Phosphopantetheine-binding protein from Cyanophyceae: a minibinder worked through variant by variant

The target is a phosphopantetheine-binding protein from Cyanophyceae; the sequence shown may be one domain of it.

Target sequence: SPDAATRNLANSFVLPRNPIEAQLTHIWSEVLGLERIGVKDNFFELGGHSLLATQVLSRINSAFGLDLSVQIMFESPTIAGIASYIQAVEWAAQDSSERKLNHENTEVVEF

Starting binder, 74 residues: SITEEEREERIRRMIQEIRQLIRKMRRALENGEPLSEEPIDALRNFMKIFAEMNDIDLSELFEELDEIEDELLN

The predicted pose of the binder on its target:
Amino acid sequence: SPDAATRNLANSFVLPRNPIEAQLTHIWSEVLGLERIGVKDNFFELGGHSLLATQVLSRINSAFGLDLSVQIMFESPTIAGIASYIQAVEWAAQDSSERKLNHENTEVVEF
Amino acid sequence: SITEEEREERIRRMIQEIRQLIRKMRRALENGEPLSEEPIDALRNFMKIFAEMNDIDLSELFEELDEIEDELLN
Repeated sequence: SPDAATRNLANSFVLPRNPIEAQLTHIWSEVLGLERIGVKDNFFELGGHSLLATQVLSRINSAFGLDLSVQIMFESPTIAGIASYIQAVEWAAQDSSERKLNHENTEVVEF
Repeated sequence: SITEEEREERIRRMIQEIRQLIRKMRRALENGEPLSEEPIDALRNFMKIFAEMNDIDLSELFEELDEIEDELLN
């Protein structure tokens, strides 16, 4: 069928389904200069590249209080994937933050 | 190009990140620290997306996550 391959290449545009996806869509839109980004769109197919991936990740880390590695952009280059990862690591980061409480003698122990 | 070798190394690094998250969850259960189903479900969802996108088998890690969830429901 001549139209089946075209339909697979025609974008499945999926709107943000939760607040994390919405925030990521906003960040990607600003960095890429695009008004319409689906959460299953591939960052690099949208015109992203290594420098822009670094900028996006910096904003993500700032917005969510995280320290994500840039490798997430290369191995899971969609908003849906990154949002799911953020949900999992927010729990882990909260646990790490709670264990960063001050310890005696003016030194701070961090994880 | 170095793309294939770099891609394999990046996948390996992401798998290690997943293992670290699973270890933290298991430690939380062992130490009686807060853990709910929500972060477990989020990690499971990420693992499904990551495995499908990269055509890799994460069966052992899914089993570990299932074990953690089973212990949580005890």

The structures here are computed models, and every effect on binding is a computed score rather than a laboratory measurement.

1. The first variant carries E17K/I49S, and it ranks higher than the starting design, so both mutations pass into the parent. Position 17, on the binder's helix 1, only grazes the target's Y85 before and after. On helix 2, I49 sits against the target's G81, while S49 makes just light contact with S76 and G81. The binder's N45 also loses its H-bond to S84. The contacts don't explain the gain, and the two mutations aren't separated.

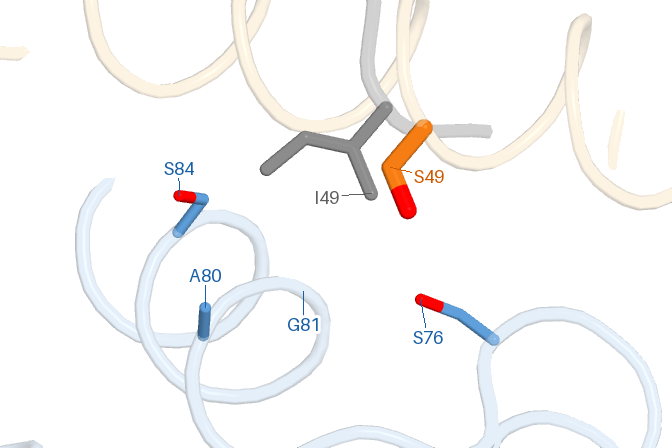
Close-up of I49S near target residues S76, A80, G81 and S84, with the old side chain in gray, the new one in orange and the target in blue. In every panel, a dashed line is a polar contact in that particular model; the text goes by what most predictions agree on, which may be fewer bonds.

2. Next comes L21M/A42T, which is expected to reduce affinity strongly; the parent stays as it was. On helix 1, M21 keeps L21's contacts with the target's A88 and V89 and adds F111. On helix 2, T42 touches S84, Q87 and A88, where A42 met only Q87. The one listed loss is the binder's A28 coming away from W91. That may contribute, but it looks small beside the size of the drop.

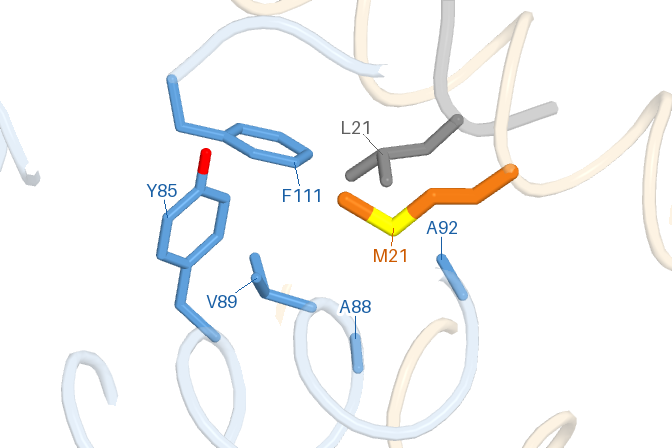
Close-up of L21M with target residues Y85, A88, V89, A92 and F111.

3. With R10M/R13E, both on helix 1, predicted binding is improved, and this variant becomes the new parent. R10 lies against the target's Q71; M10 covers Q71, F74 and E75. R13 has no steady partner, while E13 lightly touches Q71. Nearby, the binder's M14 gains contact with E75. A plausible reason is that methionine, being hydrophobic, suits F74 better than a charged arginine does, though E13 could share the credit.

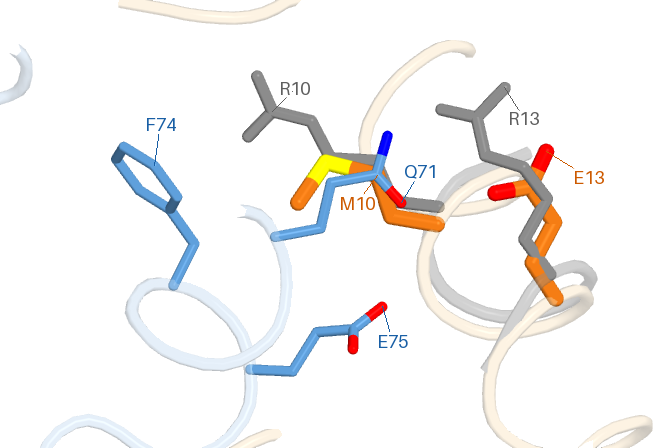
Close-up of R10M and R13E with target residues Q71, F74 and E75.

4. M14F/A42L ranks far lower than the parent and is dropped. M14, on helix 1, contacts the target's E75 and Y85; F14 shifts to Q71, I72 and E75. On helix 2, L42 still meets Q87, as A42 does. The binder's N54 gains an H-bond to E75, but K24 loses W91. Phenylalanine's bulk may suit position 14 poorly, although the larger side chain at 42 is an equally open suspect.

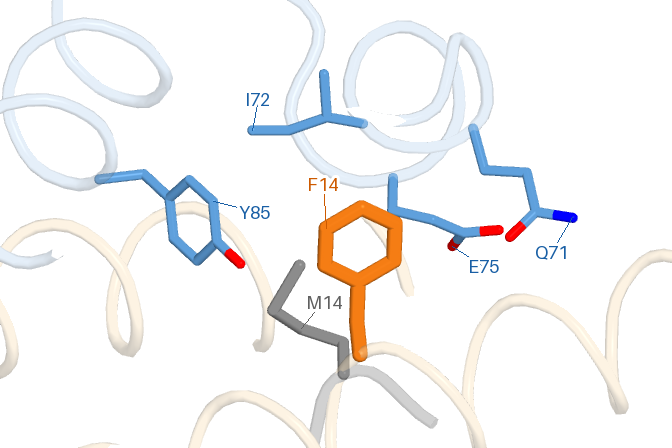
Close-up of M14F with target residues Q71, I72, E75 and Y85.

5. Now K17T/A28R, both on helix 1: predicted binding is reduced, and the parent is kept. T17 rests against the target's Y85, where K17 only brushes S69 and Y85. R28 keeps A28's contact with W91 and adds a salt bridge with D95. Meanwhile the binder's M14 loses E75. The charge match with D95 is sensible chemistry, yet it doesn't bring a better rank, and the contacts don't say why.

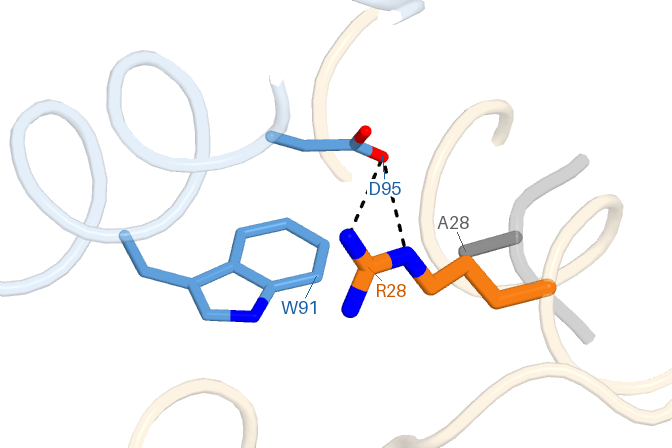
Close-up of A28R with target residues W91 and D95.

6. For M14A/L43M, the model expects a large loss of affinity, so neither mutation is carried forward. A14 gives up M14's contacts with the target's E75 and Y85 and sits near F111 instead. On helix 2, M43 has only a light touch on A88, which L43 covers more fully. The binder's K17 picks up V109 and E110, including an H-bond to the backbone of E110. Alanine is probably too small to fill the space at 14, but L43M may also hurt.

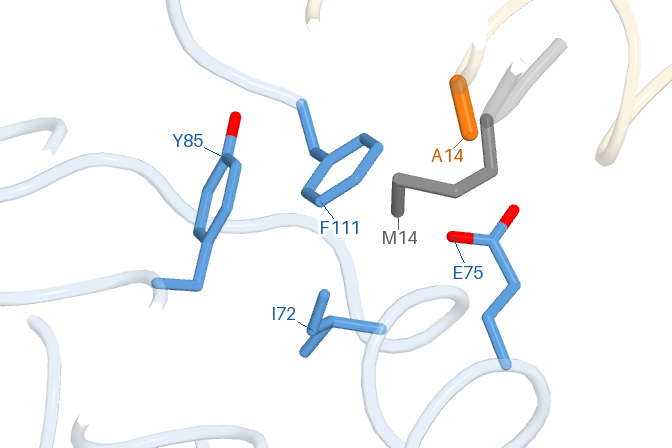
Close-up of M14A with target residues I72, E75, Y85 and F111.

7. K17Y/L35A also ranks far lower, and the parent is unchanged. On helix 1, Y17 gains firm contact with the target's Y85 and V89. In the loop between the helices, L35 lies against W91, and A35 reaches nothing steadily. The binder's E33 forms a salt bridge with R99. The likeliest cost is the lost hydrophobic contact with W91, though this pair can't prove it.

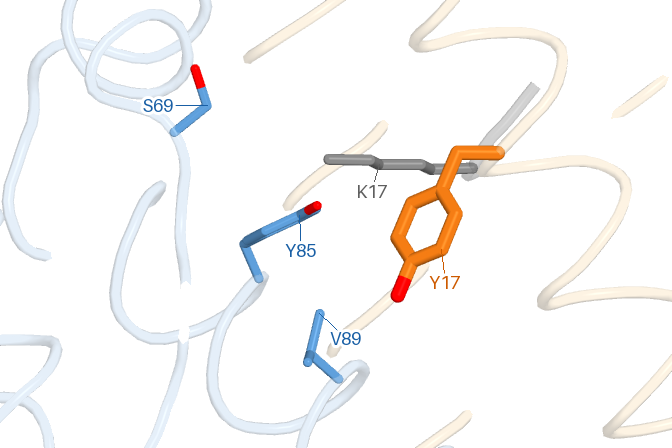
Close-up of K17Y with target residues S69, Y85 and V89.

8. Take A42I/N45P, both on helix 2. Predicted binding is sharply reduced, and the parent stays. In the parent, A42 meets the target's Q87 and N45 lightly touches S84. The variant's model is too uncertain for any new contact to be read at either position. Proline commonly disrupts a helix, which may account for much of this, but A42I isn't cleared.

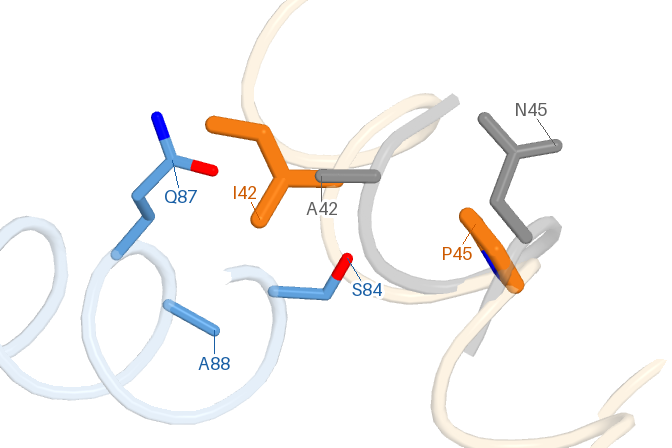
Close-up of A42I and N45P with target residues S84, Q87 and A88.

9. K17M/A42T puts a new residue on each helix, and it ranks far lower; the parent is retained. Before the change, K17 brushes the target's S69 and Y85, and A42 sits against Q87. Afterwards neither side chain is placed reliably, so the contacts offer no explanation. The data can't say which of the two mutations matters more.

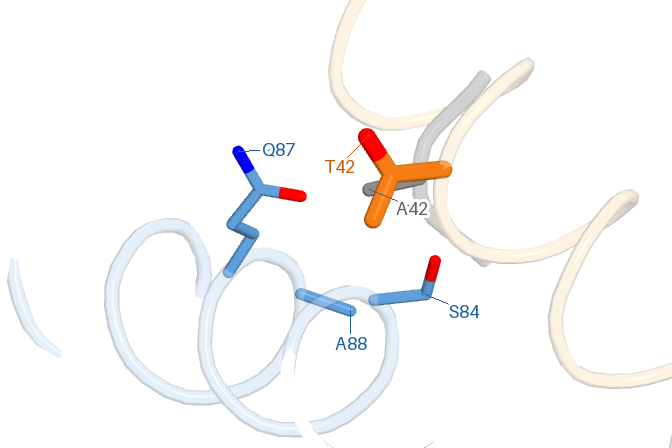
Close-up of A42T with target residues S84, Q87 and A88.

10. M14L/M53Y is expected to enhance affinity, and both mutations enter the parent. On helix 1, L14 exchanges M14's contact with the target's Y85 for Q71 and I72 while keeping E75. On helix 2, Y53 holds P77, as M53 does, and adds E75. Elsewhere in the binder, I2 reaches F74, I11 reaches E75, and R7 forms a salt bridge with E75. Tyrosine's aromatic ring is a good match for a proline, but the gain belongs to the pair.

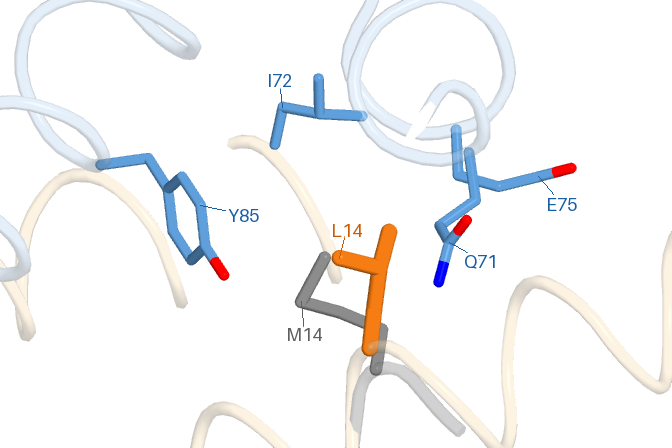
Close-up of M14L with target residues Q71, I72, E75 and Y85.

11. With I11T/N45F, predicted binding is essentially unchanged, so the parent stays. On helix 1, T11 replaces I11's packing against the target's E75 with an H-bond to it. On helix 2, F45 covers A80 and S84, where N45 only grazes S84. The binder's L14 trades Q71 for Y85, A42 trades A88 for S84, and L43 gains A88. Gains and losses seem to offset each other.

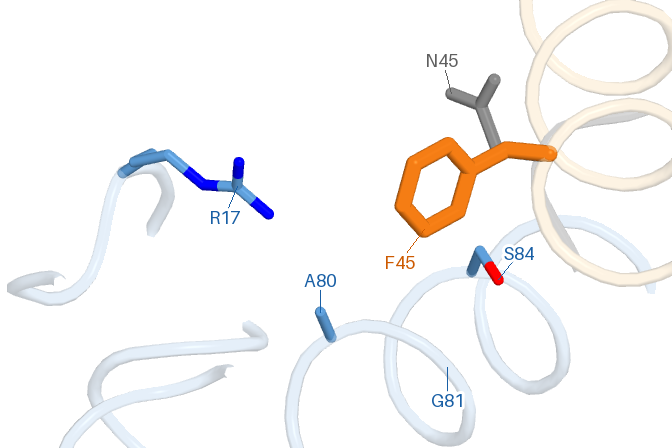
Close-up of N45F with target residues R17, A80, G81 and S84.

12. E38K/Y53V, both on helix 2, ranks lower, and the parent is kept. Residue 38 makes the same faint contact with the target's Q87 either way. V53 keeps P77 but loses E75. The binder's K24 gains an H-bond to the backbone of A92, while L14 loses Q71. Valine is smaller than tyrosine and not aromatic, so it probably covers this patch less well.

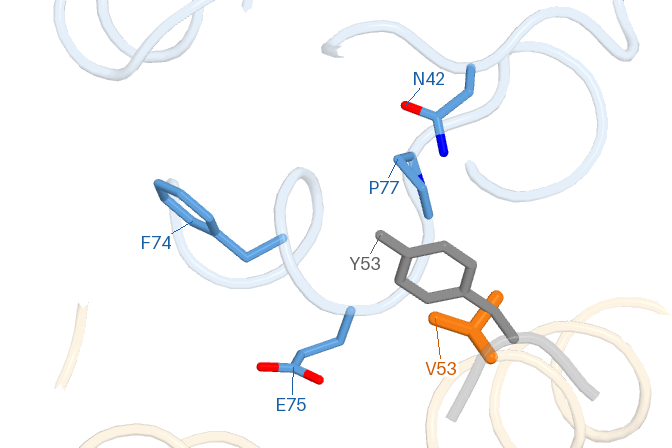
Close-up of Y53V with target residues N42, F74, E75 and P77.

13. A42E/Y53H, again on helix 2, is expected to reduce affinity, and it isn't carried forward. E42 forms an H-bond to the target's S84 and still meets Q87, but gives up A88. H53 keeps E75 and P77 and adds an H-bond to the backbone of F74. The binder's L43 gains A88, and M10 loses F74. The new H-bonds evidently don't compensate; a charged residue beside A88 is one possible cost.

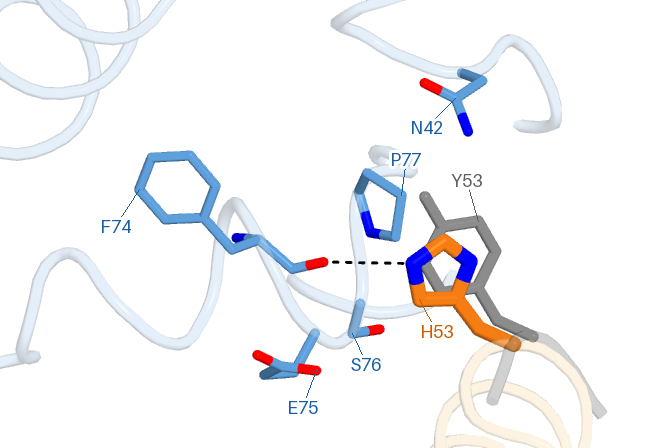
Close-up of Y53H with target residues N42, F74, E75, S76 and P77.

14. In K24Q/Y53Q, each helix receives a glutamine, and the variant ranks lower than the parent, which stands. Q24 keeps K24's contact with the target's W91 but loses A92. Q53 keeps P77 and loses E75. The binder's A42 also comes away from A88. Glutamine has no aromatic ring to lay against P77, which may explain part of the drop.

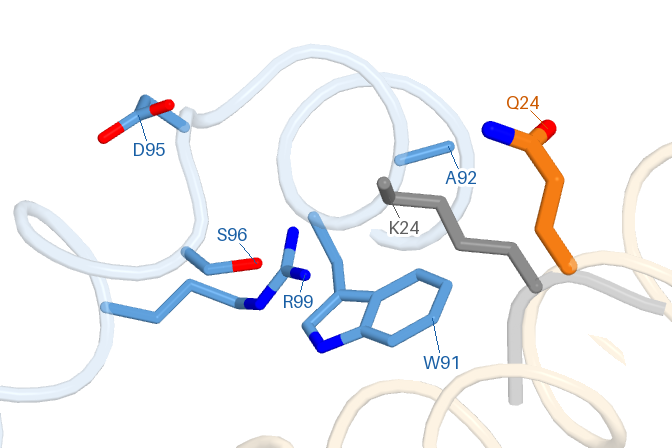
Close-up of K24Q with target residues W91, A92, D95, S96 and R99.

15. M25I/P39V leaves predicted binding about level, so the parent isn't replaced. Residue 25 is on helix 1 and residue 39 on helix 2, and both sit against the target's W91 before and after. The only listed loss is the binder's A42 parting from A88. One hydrophobic side chain seems able to stand in for another here.

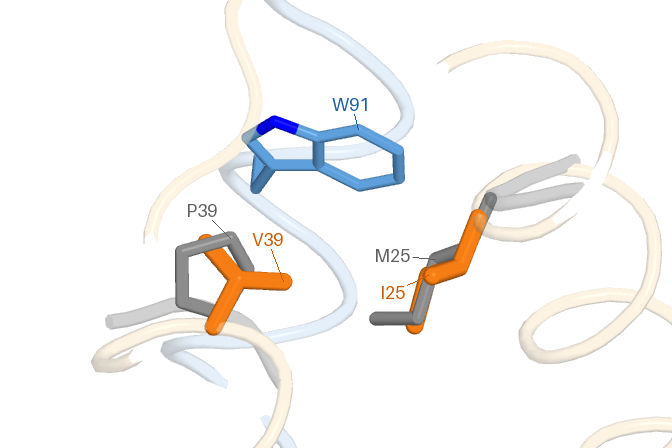
Close-up of P39V and M25I with target residue W91.

16. The next variant, K24W/Y53S, ranks far lower, and the parent is unchanged. On helix 1, W24 spreads over the target's W91, A92, R99, V109 and F111, well beyond K24's W91 and A92. On helix 2, S53 only grazes E75 and P77, which Y53 covers firmly. The binder's L43 gains A88 as L21 loses it. Small, polar serine probably leaves P77 poorly covered, and the wider contact at 24 doesn't make up for it.

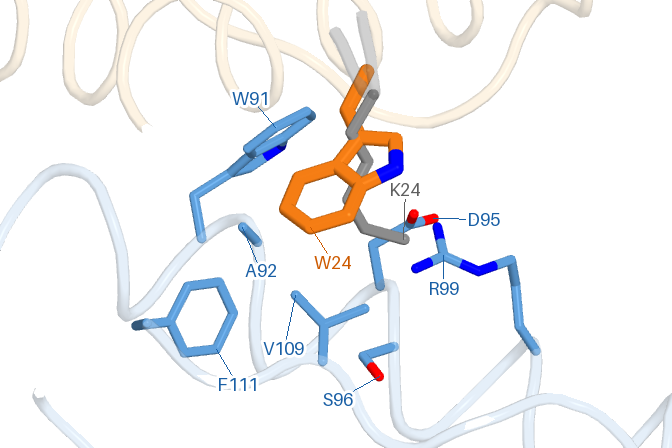
Close-up of K24W with target residues W91, A92, D95, S96, R99, V109 and F111.

17. For E13P/F46V, predicted binding is greatly reduced, and the parent is retained. E13, on helix 1, has an H-bond to the target's Q71; F46, on helix 2, covers I72, S76, S84 and Y85. Neither replacement is placed with confidence. Proline within helix 1 and a much smaller side chain at 46 are both credible causes.

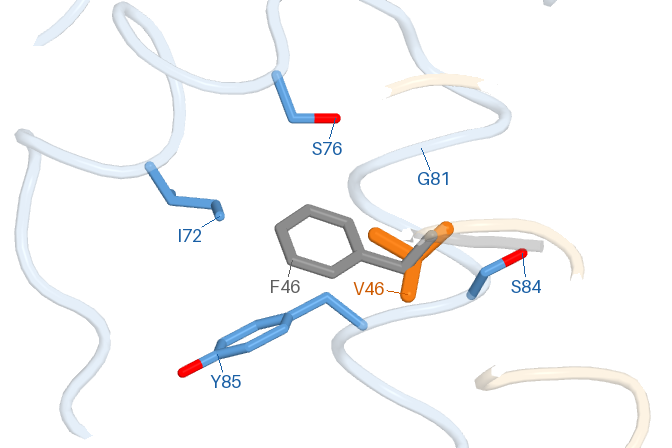
Close-up of F46V with target residues I72, S76, G81, S84 and Y85.

18. K24V/F46L is expected to weaken affinity by a wide margin, and the parent stays. V24 keeps the target's W91 but loses A92. L46 holds only Y85 of F46's four partners. The binder's S49 gains an H-bond to S76, and L14 swaps Q71 for Y85, but R7 loses its salt bridge with E75 and L21 loses V89. Leucine lacks phenylalanine's aromatic ring and seems to fill this site poorly.

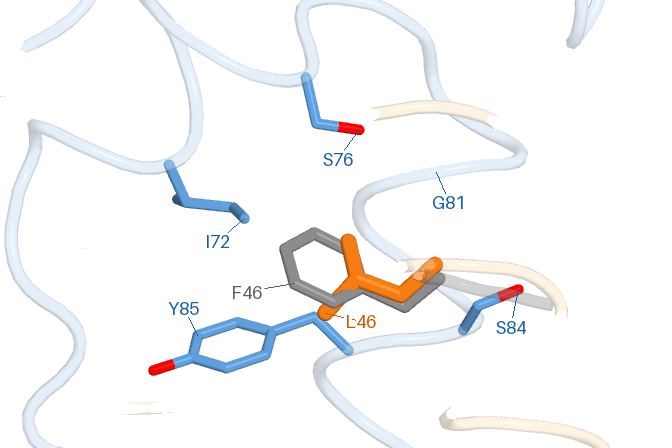
Close-up of F46L with target residues I72, S76, G81, S84 and Y85.

19. L21N/E33M ranks far lower as well, and the parent is kept. On helix 1, N21 only skims the target's A88, W91 and A92, where L21 sits firmly on A88 and V89. In the loop, M33 lightly touches R99. The binder's L43 gains A88, while I11 loses E75, L14 loses Q71 and F46 loses S76. A polar amide is a poor match for the hydrophobic A88 and V89, which probably matters most.

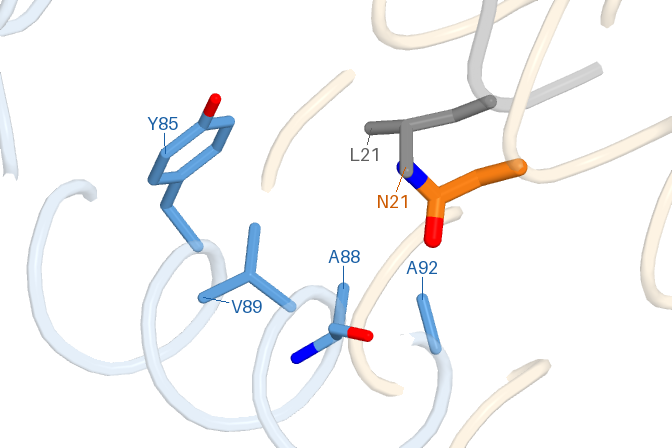
Close-up of L21N with target residues Y85, A88, V89 and A92.

The best design overall is the parent set by M14L/M53Y, which also carries E17K/I49S and R10M/R13E. It ranks far higher than the starting design.

Best design: SITEEEREEMIRELIQKIRQLIRKMRRALENGEPLSEEPIDALRNFMKSFAEYNDIDLSELFEELDEIEDELLN

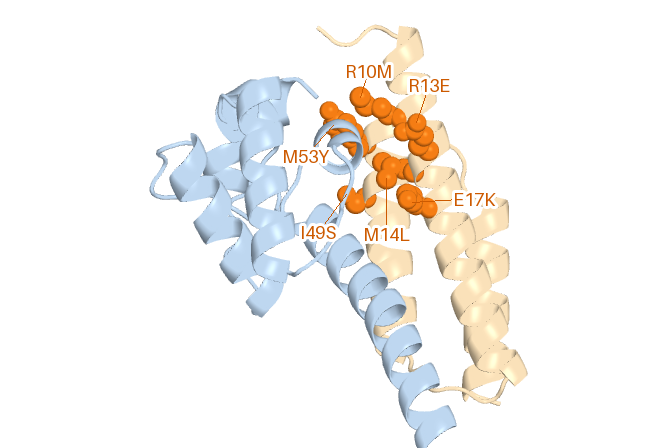
The whole final complex, with the target in pale blue, the binder in pale orange and the side chains that differ from the start as orange spheres.

What does this target want from a binder? Every variant here changes two residues, so these lessons are what the predictions favor, not isolated effects. The target's I72, S76, S84 and Y85 favor a phenylalanine at binder position 46; valine and leucine both come with large drops. Near Q71, I72 and E75, position 14 favors a mid-sized hydrophobic residue: leucine does best, while alanine and phenylalanine fare badly. P77 and E75 favor tyrosine at 53 over valine, histidine, glutamine or serine. A88 and V89 favor leucine at 21, and methionine at 10 suits F74. W91 wants hydrophobic cover from 25, 35 and 39, with some freedom of choice at 25 and 39. Lysine at 24 outranks glutamine, valine and tryptophan. Position 42 is best left as alanine, since every variant that changes it ranks lower. Avoid proline inside the helices, and don't count on an added H-bond or salt bridge to make up for lost hydrophobic cover.